# An antibody Fv at the surface of a Bacteroidota endonuclease

The starting design is an antibody Fv whose two chains, VH and VL, sit against a lysine- and arginine-rich face of the target, an endonuclease from Bacteroidota.

Target: MPVVFVYALKNDLNSEVYVGMTSELDRRLQEHNKGKNRYTKAFRPWKIFFSESHPDFISARVREKYLKTASGKNWLKKQPGFLS

Starting design: VH: QVQLVESGGGVVRPGRSLRLSCAASGFTFSDYSMNWVRQAPGKGLEWVAYIFYNGKLKYYRDSVKGRFTISRDDSKNTLYLQMNSLRTEDTAVYYCAREHSPDPYEPDFNYGMGVWGLGTTVTVSS VL: DIVMTQSPLSLSVTPGEPASISCRSSQSVVDDGGDSRLDWYLQKPGHSPQLLIYLASNRFSGVPDRFSGSGSGTEYTLKISRVEAEDVGVYYCMQSLDDKSTFGQGTKLEIK

Predicted structure:
């Protein structure tokens, strides 16, 4: 069974954090930076500053939903990778 | 049992307003970008408006921009189209449509409108 | 706005024979990653539209393999290898490259 990642992106244009799920972090990042997502397209380039692996879709989904909330995004903005 | 059901259509005079609703069931509504598409009697399909799943990005066809507002209420699993200053050329069947996500594990990337409602009819006439 | 032009506008086909519908865009609908942002839809008589093809060539779930899409840049084609009675309806291409999506005018397919 493939590992599922929950990831967060940052950019240099604003303070927005984008949260998603993927089975392949590098491929997904390239897809965002190639403009394949209508929302993230406008603020390219993006970098992954946070990721965590999950053993299955259900656990990843629960975490992704939390991290997409205001509380979850505030937690992400306190992570070491957000400021570097 | 993925389902979209439109409501709120009717017969109104030019200059009036209507609010269309699209009730979603059988899927996690908050994960999906949504569209309104309309079809005038005997005519082709016409895209009207788009809203990104997080609600922060909205697009409109030029002929409705400033008059129509697309919105969503994820707590009610409902998509809306507020139609103000209606004109006779707005007469159509209005469909809501959910974008297709080809990878169920990665719903952020949508391609094509894979789920459609049955439509609700709006008639604007004097 | 990107104008989508379909040809022919009407098509009458003997069952079992192939059909081909073209769609031309006024400018390229290829994104920065090389994907053609071009979909095909079928609206059967009395029904809502249904997705057939996304990204120019990917069949939507449940669509028979007699339907295929191809093309690049500004020119796209939907092919039906063997037309069946259930394929009757109006076919639309649609681009979704930028902010505003636009449909072609439609191609009505009938059985002879």
């Amino acid at each position: 069974m493939p590992v599922v990642f929950v990831y967060a992106l940052k950019n240099d244009l604003n303070s927005e954090v984008y949260v998603g799920m993927t089975s392949e972090l590098d491929r997904r990042l390239q897809e965002h930076n190639k403009g394949k997502n209508r929302y993230t397209k406008a603020f390219r380039p993006w970098k992954i500053f946070f990721s965590e692996s999950h053993p299955d879709f259900i656990s990843a989904r629960v975490r992704e939903k939390y991290l997409k909330t205001a509380s979850g995004k505030n937690w992400l903005k306190k992570q070491p990778g957000f400021l570097s | 049992q993925v389902q979209l059901v439109e409501s709120g259509g009717g017969v109104v005079r030019p200059g009036r307003s209507l609010r269309l609703s699209c009730a979603a069931s059988g899927f996690t509504f908050s994960d999906y970008s949504m569209n309104w598409v309309r079809q005038a009697p005997g005519k082709g399909l016409e895209w009207v408006a788009y809203i990104f799943y997080n609600g922060k990005l909205k697009y409109y066809r030029d002929s409705v921009k400033g008059r129509f507002t697309i919105s969503r209420d994820d707590s009610k699993n409902t998509l809306y189209l507020q139609m103000n200053s209606l004109r006779t050329e707005d007469t159509a069947v209005y469909y809501c449509a959910r974008e297709h996500s080809p990878d169920p594990y990665e719903p952020d990337f949508n391609y094509g409108m894979g789920v459609w409602g049955l439509g609700t009819t709006v008639t604007v006439s004097s | 706005d990107i104008v989508m032009t379909q040809s022919p506008l009407s098509l009458s086909v003997t069952p079992g024979e192939p059909a081909s519908i073209s769609c031309r865009s006024s400018q390229s609908v290829v994104d920065d990653g090389g994907d053609s942002r071009l979909d095909w839809y079928l609206q059967k008589p009395g029904h809502s539209p249904q997705l057939l093809i996304y990204l120019a060539s990917n069949r939507f779930s449940g669509v028979p393999d007699r339907f295929s899409g191809s093309g690049s840049g500004t020119e796209y084609t939907l092919k039906i290898s063997r037309v069946e009675a259930e394929d009757v309806g109006v076919y639309y291409c649609m681009q979704s490259l930028d902010d505003k999506s636009t449909f072609g005018q439609g191609t009505k397919l009938e059985i002879k």

All structures and outcomes here are computed predictions that no measurement has verified. Numbering runs sequentially along each chain.

The target loop from Lys36 to Tyr39 lies at the centre of the site. CDR-H2 rests against it, and acidic side chains from CDR-L1 pair with its lysine. CDR-H3 touches the same loop and extends to the helices bearing target Arg28 and Phe57. Each round makes swaps in the working design, the best one so far.

## Aromatic rings beside the central loop

Round 1. VH Tyr50 lies against target Arg38. Does VH Tyr50→Pro leave binding unchanged?

Prediction: No, binding goes down. Proline makes no lasting contact, and VH Phe52, Lys56 and Leu57 each lose a contact with the loop, suggesting that the disturbance spreads along CDR-H2.

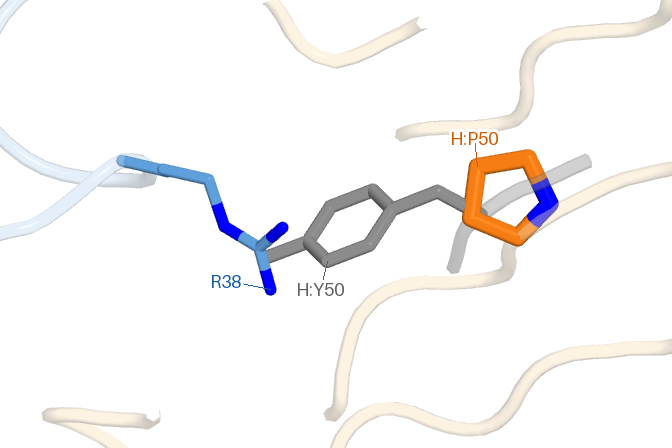
VH Tyr50→Pro beside target Arg38, with the old side chain gray, the new one orange and the target blue. Here and below, any dashes link polar atoms that lie close in one sampled model; the description keeps to bonds found in a majority of the models.

Round 2. VH Phe109 nestles among target Arg28, Glu31, His32, Lys36 and Asn37. Would dropping VH Phe109→Tyr from the panel mean missing a better binder?

Prediction: No, drop it; modelled binding declines. Tyrosine hydrogen-bonds to target Arg28 but loses touch with His32. The hydroxyl probably keeps the ring from seating as well.

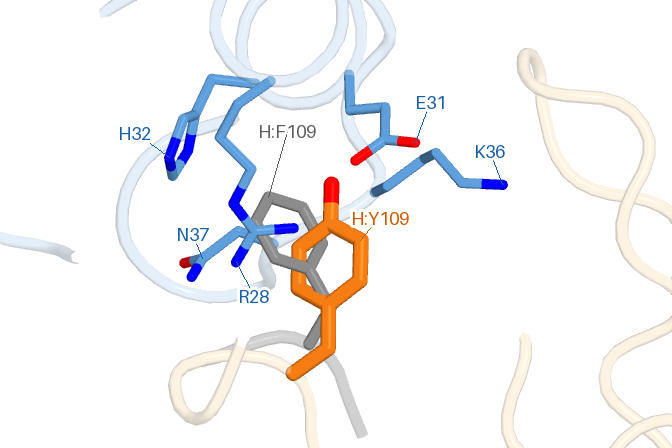
VH Phe109→Tyr among target Arg28, Glu31, His32, Lys36 and Asn37.

Round 3. VH Tyr50 touches target Arg38, and VH Phe52 touches target Asn37 and Tyr39. Does VH Tyr50→Glu + VH Phe52→Trp make a weaker binder?

Prediction: Yes, a far weaker one, with no reliable placement on the target. Losing one ring or enlarging the other could spoil the fit, but the effects cannot be separated.

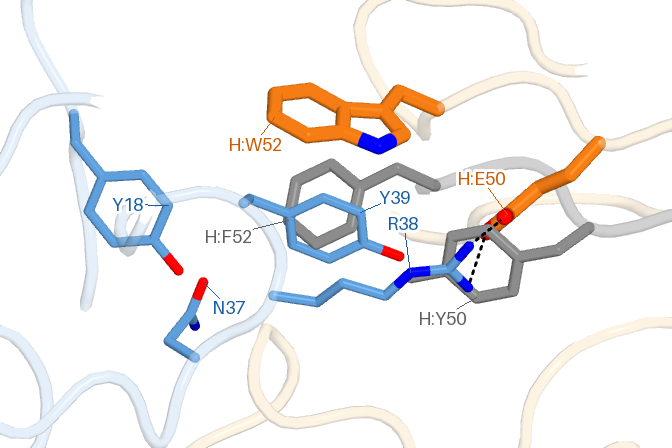
VH Tyr50→Glu + VH Phe52→Trp near target Tyr18, Asn37, Arg38 and Tyr39.

## Around target Asn37, Arg38 and Phe57

Round 4. VL Ser96 only grazes target Arg38. Does VL Ser96→Ala leave binding unchanged?

Prediction: Yes, essentially unchanged. Alanine brushes the same arginine, so the serine hydroxyl seems to add little. The starting design remains the working design.

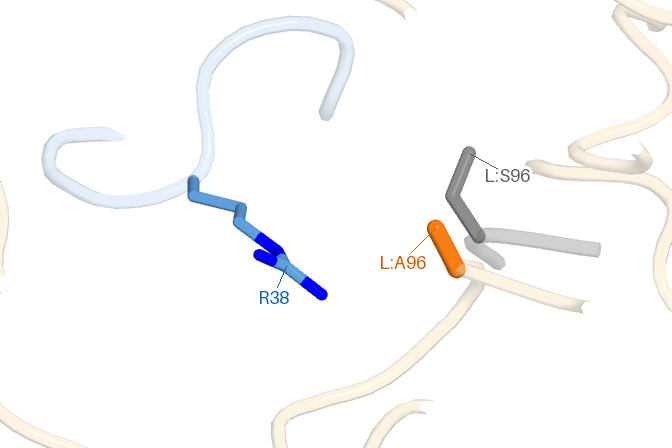
VL Ser96→Ala beside target Arg38.

Round 5. VH Tyr105 leans on target Phe57. Would passing over VH Tyr105→Asn mean missing a better binder?

Prediction: No, it is expected to bind about the same, and tyrosine stays. Asparagine still meets target Phe57, so a ring appears optional. Salt bridges from VH Glu99 to target Arg38 and from VL Asp31 to target Lys36 disappear without evident net cost.

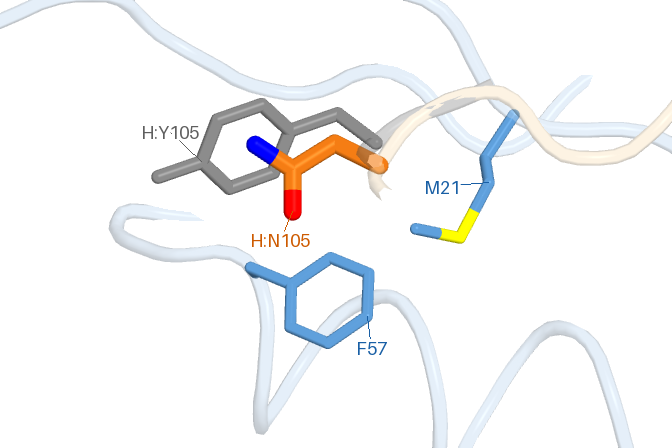
VH Tyr105→Asn near target Met21 and Phe57.

Round 6. VH Phe52 rests against target Asn37 and Tyr39. Might VH Phe52→Tyr make this a weaker binder?

Prediction: Not weaker; stronger, in fact, and the swap enters the working design. The ring keeps both contacts and adds hydrogen bonds to target Tyr18 and Asn37, the likely source of the gain: a hydroxyl finds polar partners at no cost to packing. VH Tyr59 also reaches target Arg38, while the same two salt bridges as in round 5 drop out.

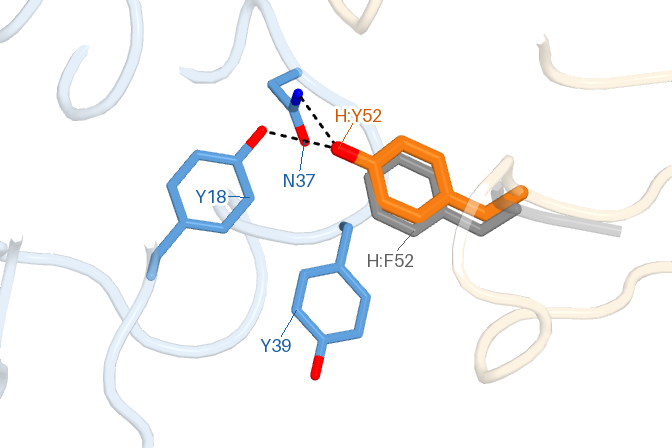
VH Phe52→Tyr with target Tyr18, Asn37 and Tyr39.

## CDR-H3 and its surroundings

Round 7. VH Asn110 has no persistent contact with the target. Does VH Asn110→Tyr leave binding unchanged?

Prediction: No, computed binding goes up, and the swap is carried forward. Tyrosine has no lasting target contact either. Elsewhere, VH Asp31 gains a salt bridge to target Lys65, and VH Glu106 approaches the like-charged target Glu31. These contacts do not clearly explain the gain; an effect on the shape of CDR-H3 is possible.

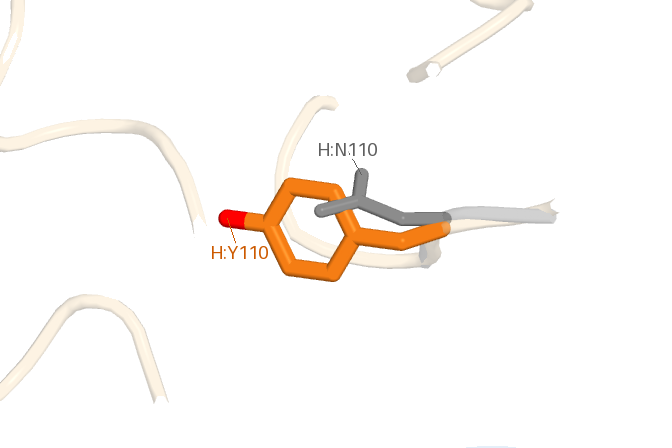
VH Asn110→Tyr, with no target residue near enough to draw.

Round 8. VH Glu106 now forms salt bridges with target Arg27 and Arg28 and hydrogen bonds with target Thr22 and Ser23. Would dropping VH Glu106→Phe mean missing a better binder?

Prediction: No, drop it; binding declines. The ring lies across target Val4, Met21, Thr22, Ser23 and Phe57. That wider packing, even with new polar contacts from VH Tyr53 and Asp108, apparently cannot replace the glutamate's charge pairing and hydrogen bonds.

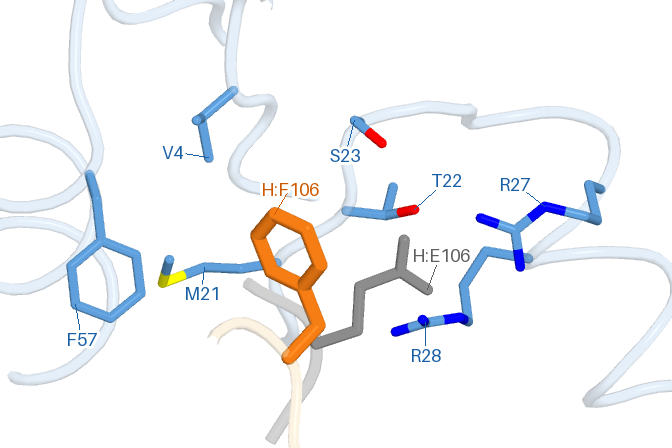
VH Glu106→Phe among target Val4, Met21, Thr22, Ser23, Arg27, Arg28 and Phe57.

Round 9. VH Glu106 still holds those two target arginines, along with the threonine and serine. Does VH Glu106→Tyr make a weaker binder?

Prediction: Yes, a weaker binder. Tyrosine settles against target Val4, Met21 and Thr22, and its hydroxyl recovers none of the glutamate's polar bonds. With both rings falling short, the site seems to prefer a carboxylate.

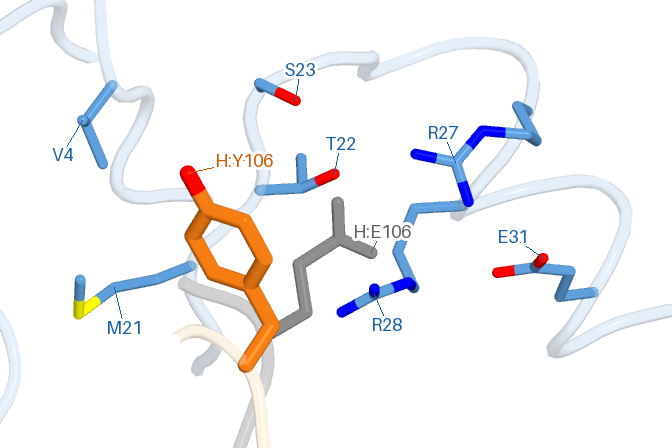
VH Glu106→Tyr near target Val4, Met21, Thr22, Ser23, Arg27, Arg28 and Glu31.

Round 10. VH Lys56 touches target Tyr39 and lies near the like-charged target Lys73, while VH Tyr105 contacts target Val4 and Phe57. Does VH Lys56→Met + VH Tyr105→Asp leave binding unchanged?

Prediction: No, binding goes down. Methionine keeps the Tyr39 contact without the repulsion, but aspartate merely skims target Met21, Thr22, Ser23 and Phe57. Since neutral asparagine is tolerated at VH 105, a charge beside this partly nonpolar patch may be the problem, though neither swap is tested alone.

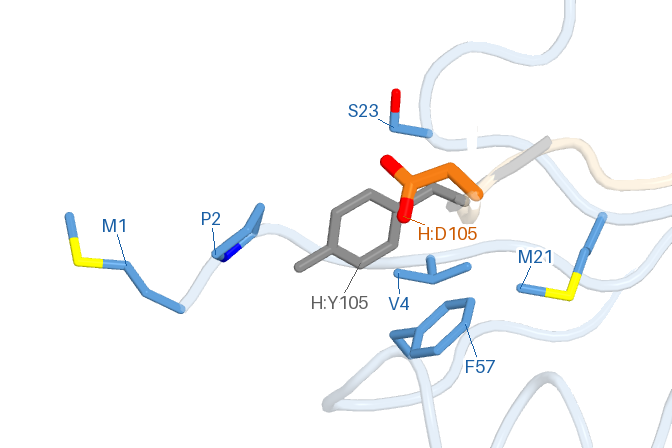
VH Tyr105→Asp near target Val4, Met21, Ser23 and Phe57.

## CDR-L1 and CDR-H2 along the central loop

Round 11. VL Asp35 forms a salt bridge with target Lys36. Would leaving out VL Asp35→Trp mean missing a better binder?

Prediction: No, leave it out; modelled binding falls sharply. Tryptophan spreads over target Glu31, Lys34 and Lys36 but cannot pair with a charge. The lost bridge, the added bulk or both probably outweigh two bridges gained elsewhere, from VH Lys56 to target Glu16 and from VL Asp98 to target Lys41.

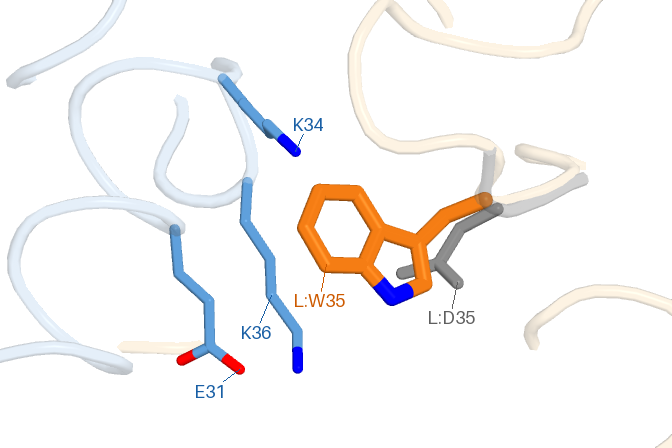
VL Asp35→Trp beside target Glu31, Lys34 and Lys36.

Round 12. VH Tyr53 touches and hydrogen-bonds to target Lys68. VL Arg37 lies against target Lys36 and hydrogen-bonds to its backbone. Might VH Tyr53→Asp + VL Arg37→Trp weaken the binder?

Prediction: No, it is expected to be stronger, and both swaps join the working design. Aspartate makes no lasting contact, while tryptophan rests on target Lys36 without the hydrogen bond. VL Asp31 regains its bridge to that lysine, and VH Glu106 no longer sits close to target Glu31. Removing a positive charge beside the lysine may help, as may a more negative binder overall, but neither swap can be credited alone.

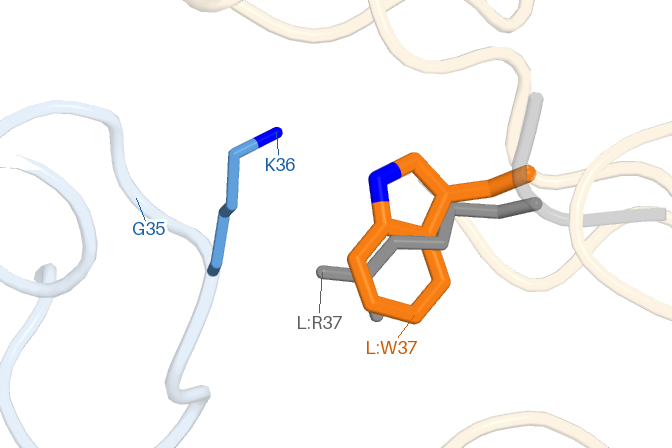
VL Arg37→Trp beside target Gly35 and Lys36.

Round 13. VH Ser30 has no regular target partner, whereas VH Tyr52 engages target Tyr18, Asn37 and Tyr39. Does VH Ser30→Val + VH Tyr52→Pro leave binding unchanged?

Prediction: No, binding goes far down, and no dependable bound arrangement emerges. Proline is the likelier cause, since it removes the aromatic ring and its hydroxyl and constrains the backbone, but valine may contribute.

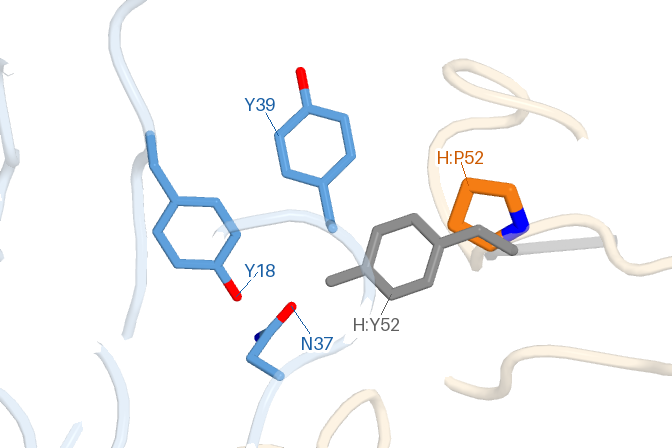
VH Tyr52→Pro near target Tyr18, Asn37 and Tyr39.

## The acidic side chains of CDR-H3

Round 14. VH Asp108 hydrogen-bonds to target Tyr18, pairs with target Lys68 and sits near target Glu64, while its backbone bonds to target Asn37. Would dropping VH Asp108→Ala mean missing a better binder?

Prediction: No, drop it; computed binding declines steeply. Alanine keeps only the backbone bond. VH Glu106 trades target Thr22 for Tyr7 and Tyr18, and VH Asp31 loses its bridge to target Lys65. The aspartate probably both grips the target and helps position its own loop.

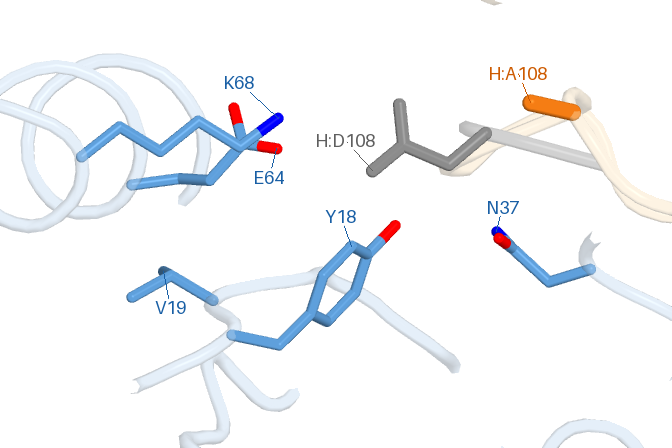
VH Asp108→Ala among target Tyr18, Val19, Asn37, Glu64 and Lys68.

Round 15. VH Glu106 pairs with target Arg27 and Arg28, and VH Asp108 with target Lys68, each adding hydrogen bonds. Does VH Glu106→Asn + VH Asp108→Ser make a weaker binder?

Prediction: Yes, a much weaker one. Asparagine only rests against target Arg28, and serine scarcely reaches target Tyr18 and Asn37. These shorter, neutral side chains apparently cannot stand in for the acids, although each swap's share is unknown.

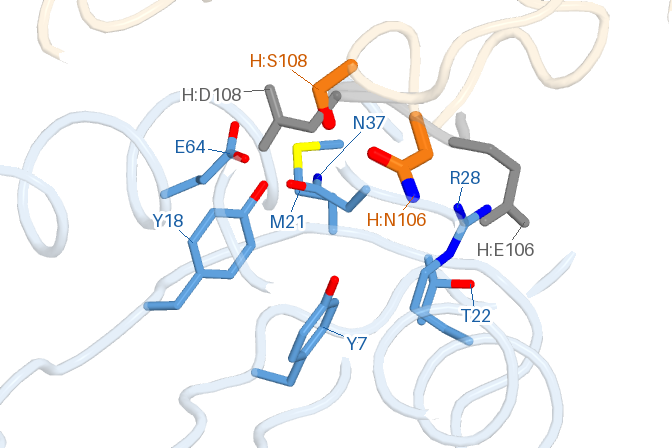
VH Glu106→Asn + VH Asp108→Ser near target Tyr18, Thr22, Arg28, Asn37 and Glu64.

## The whole interface

The best design carries VH Phe52→Tyr + VH Tyr53→Asp + VH Asn110→Tyr + VL Arg37→Trp. It is predicted to bind far better than the starting design, with a confidently modelled interface.

Final design: VH: QVQLVESGGGVVRPGRSLRLSCAASGFTFSDYSMNWVRQAPGKGLEWVAYIYDNGKLKYYRDSVKGRFTISRDDSKNTLYLQMNSLRTEDTAVYYCAREHSPDPYEPDFYYGMGVWGLGTTVTVSS VL: DIVMTQSPLSLSVTPGEPASISCRSSQSVVDDGGDSWLDWYLQKPGHSPQLLIYLASNRFSGVPDRFSGSGSGTEYTLKISRVEAEDVGVYYCMQSLDDKSTFGQGTKLEIK

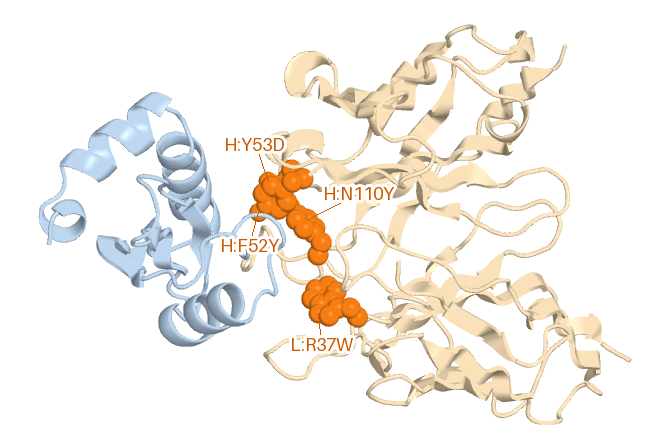
The final complex, with the target pale blue, the binder pale orange and the changed side chains as orange spheres.

The predictions favor acids placed directly against this target's basic residues: VH Glu106 at target Arg27 and Arg28, VH Asp108 at target Lys68, and VL Asp35 at target Lys36. Around the central loop they favor specific rings: VH Tyr50 against target Arg38, VH Tyr52 with hydrogen bonds to target Tyr18 and Asn37, and VH Phe109, without a hydroxyl, beside target His32.

They also favor tyrosine at VH 110, for unclear reasons, and VH Asp53 together with VL Trp37. Alanine at VL 96 and asparagine at VH 105 appear tolerated. They argue against proline in place of the rings at VH 50 and 52, and against trading the three key acids for neutral side chains, even large aromatic ones that offer new packing.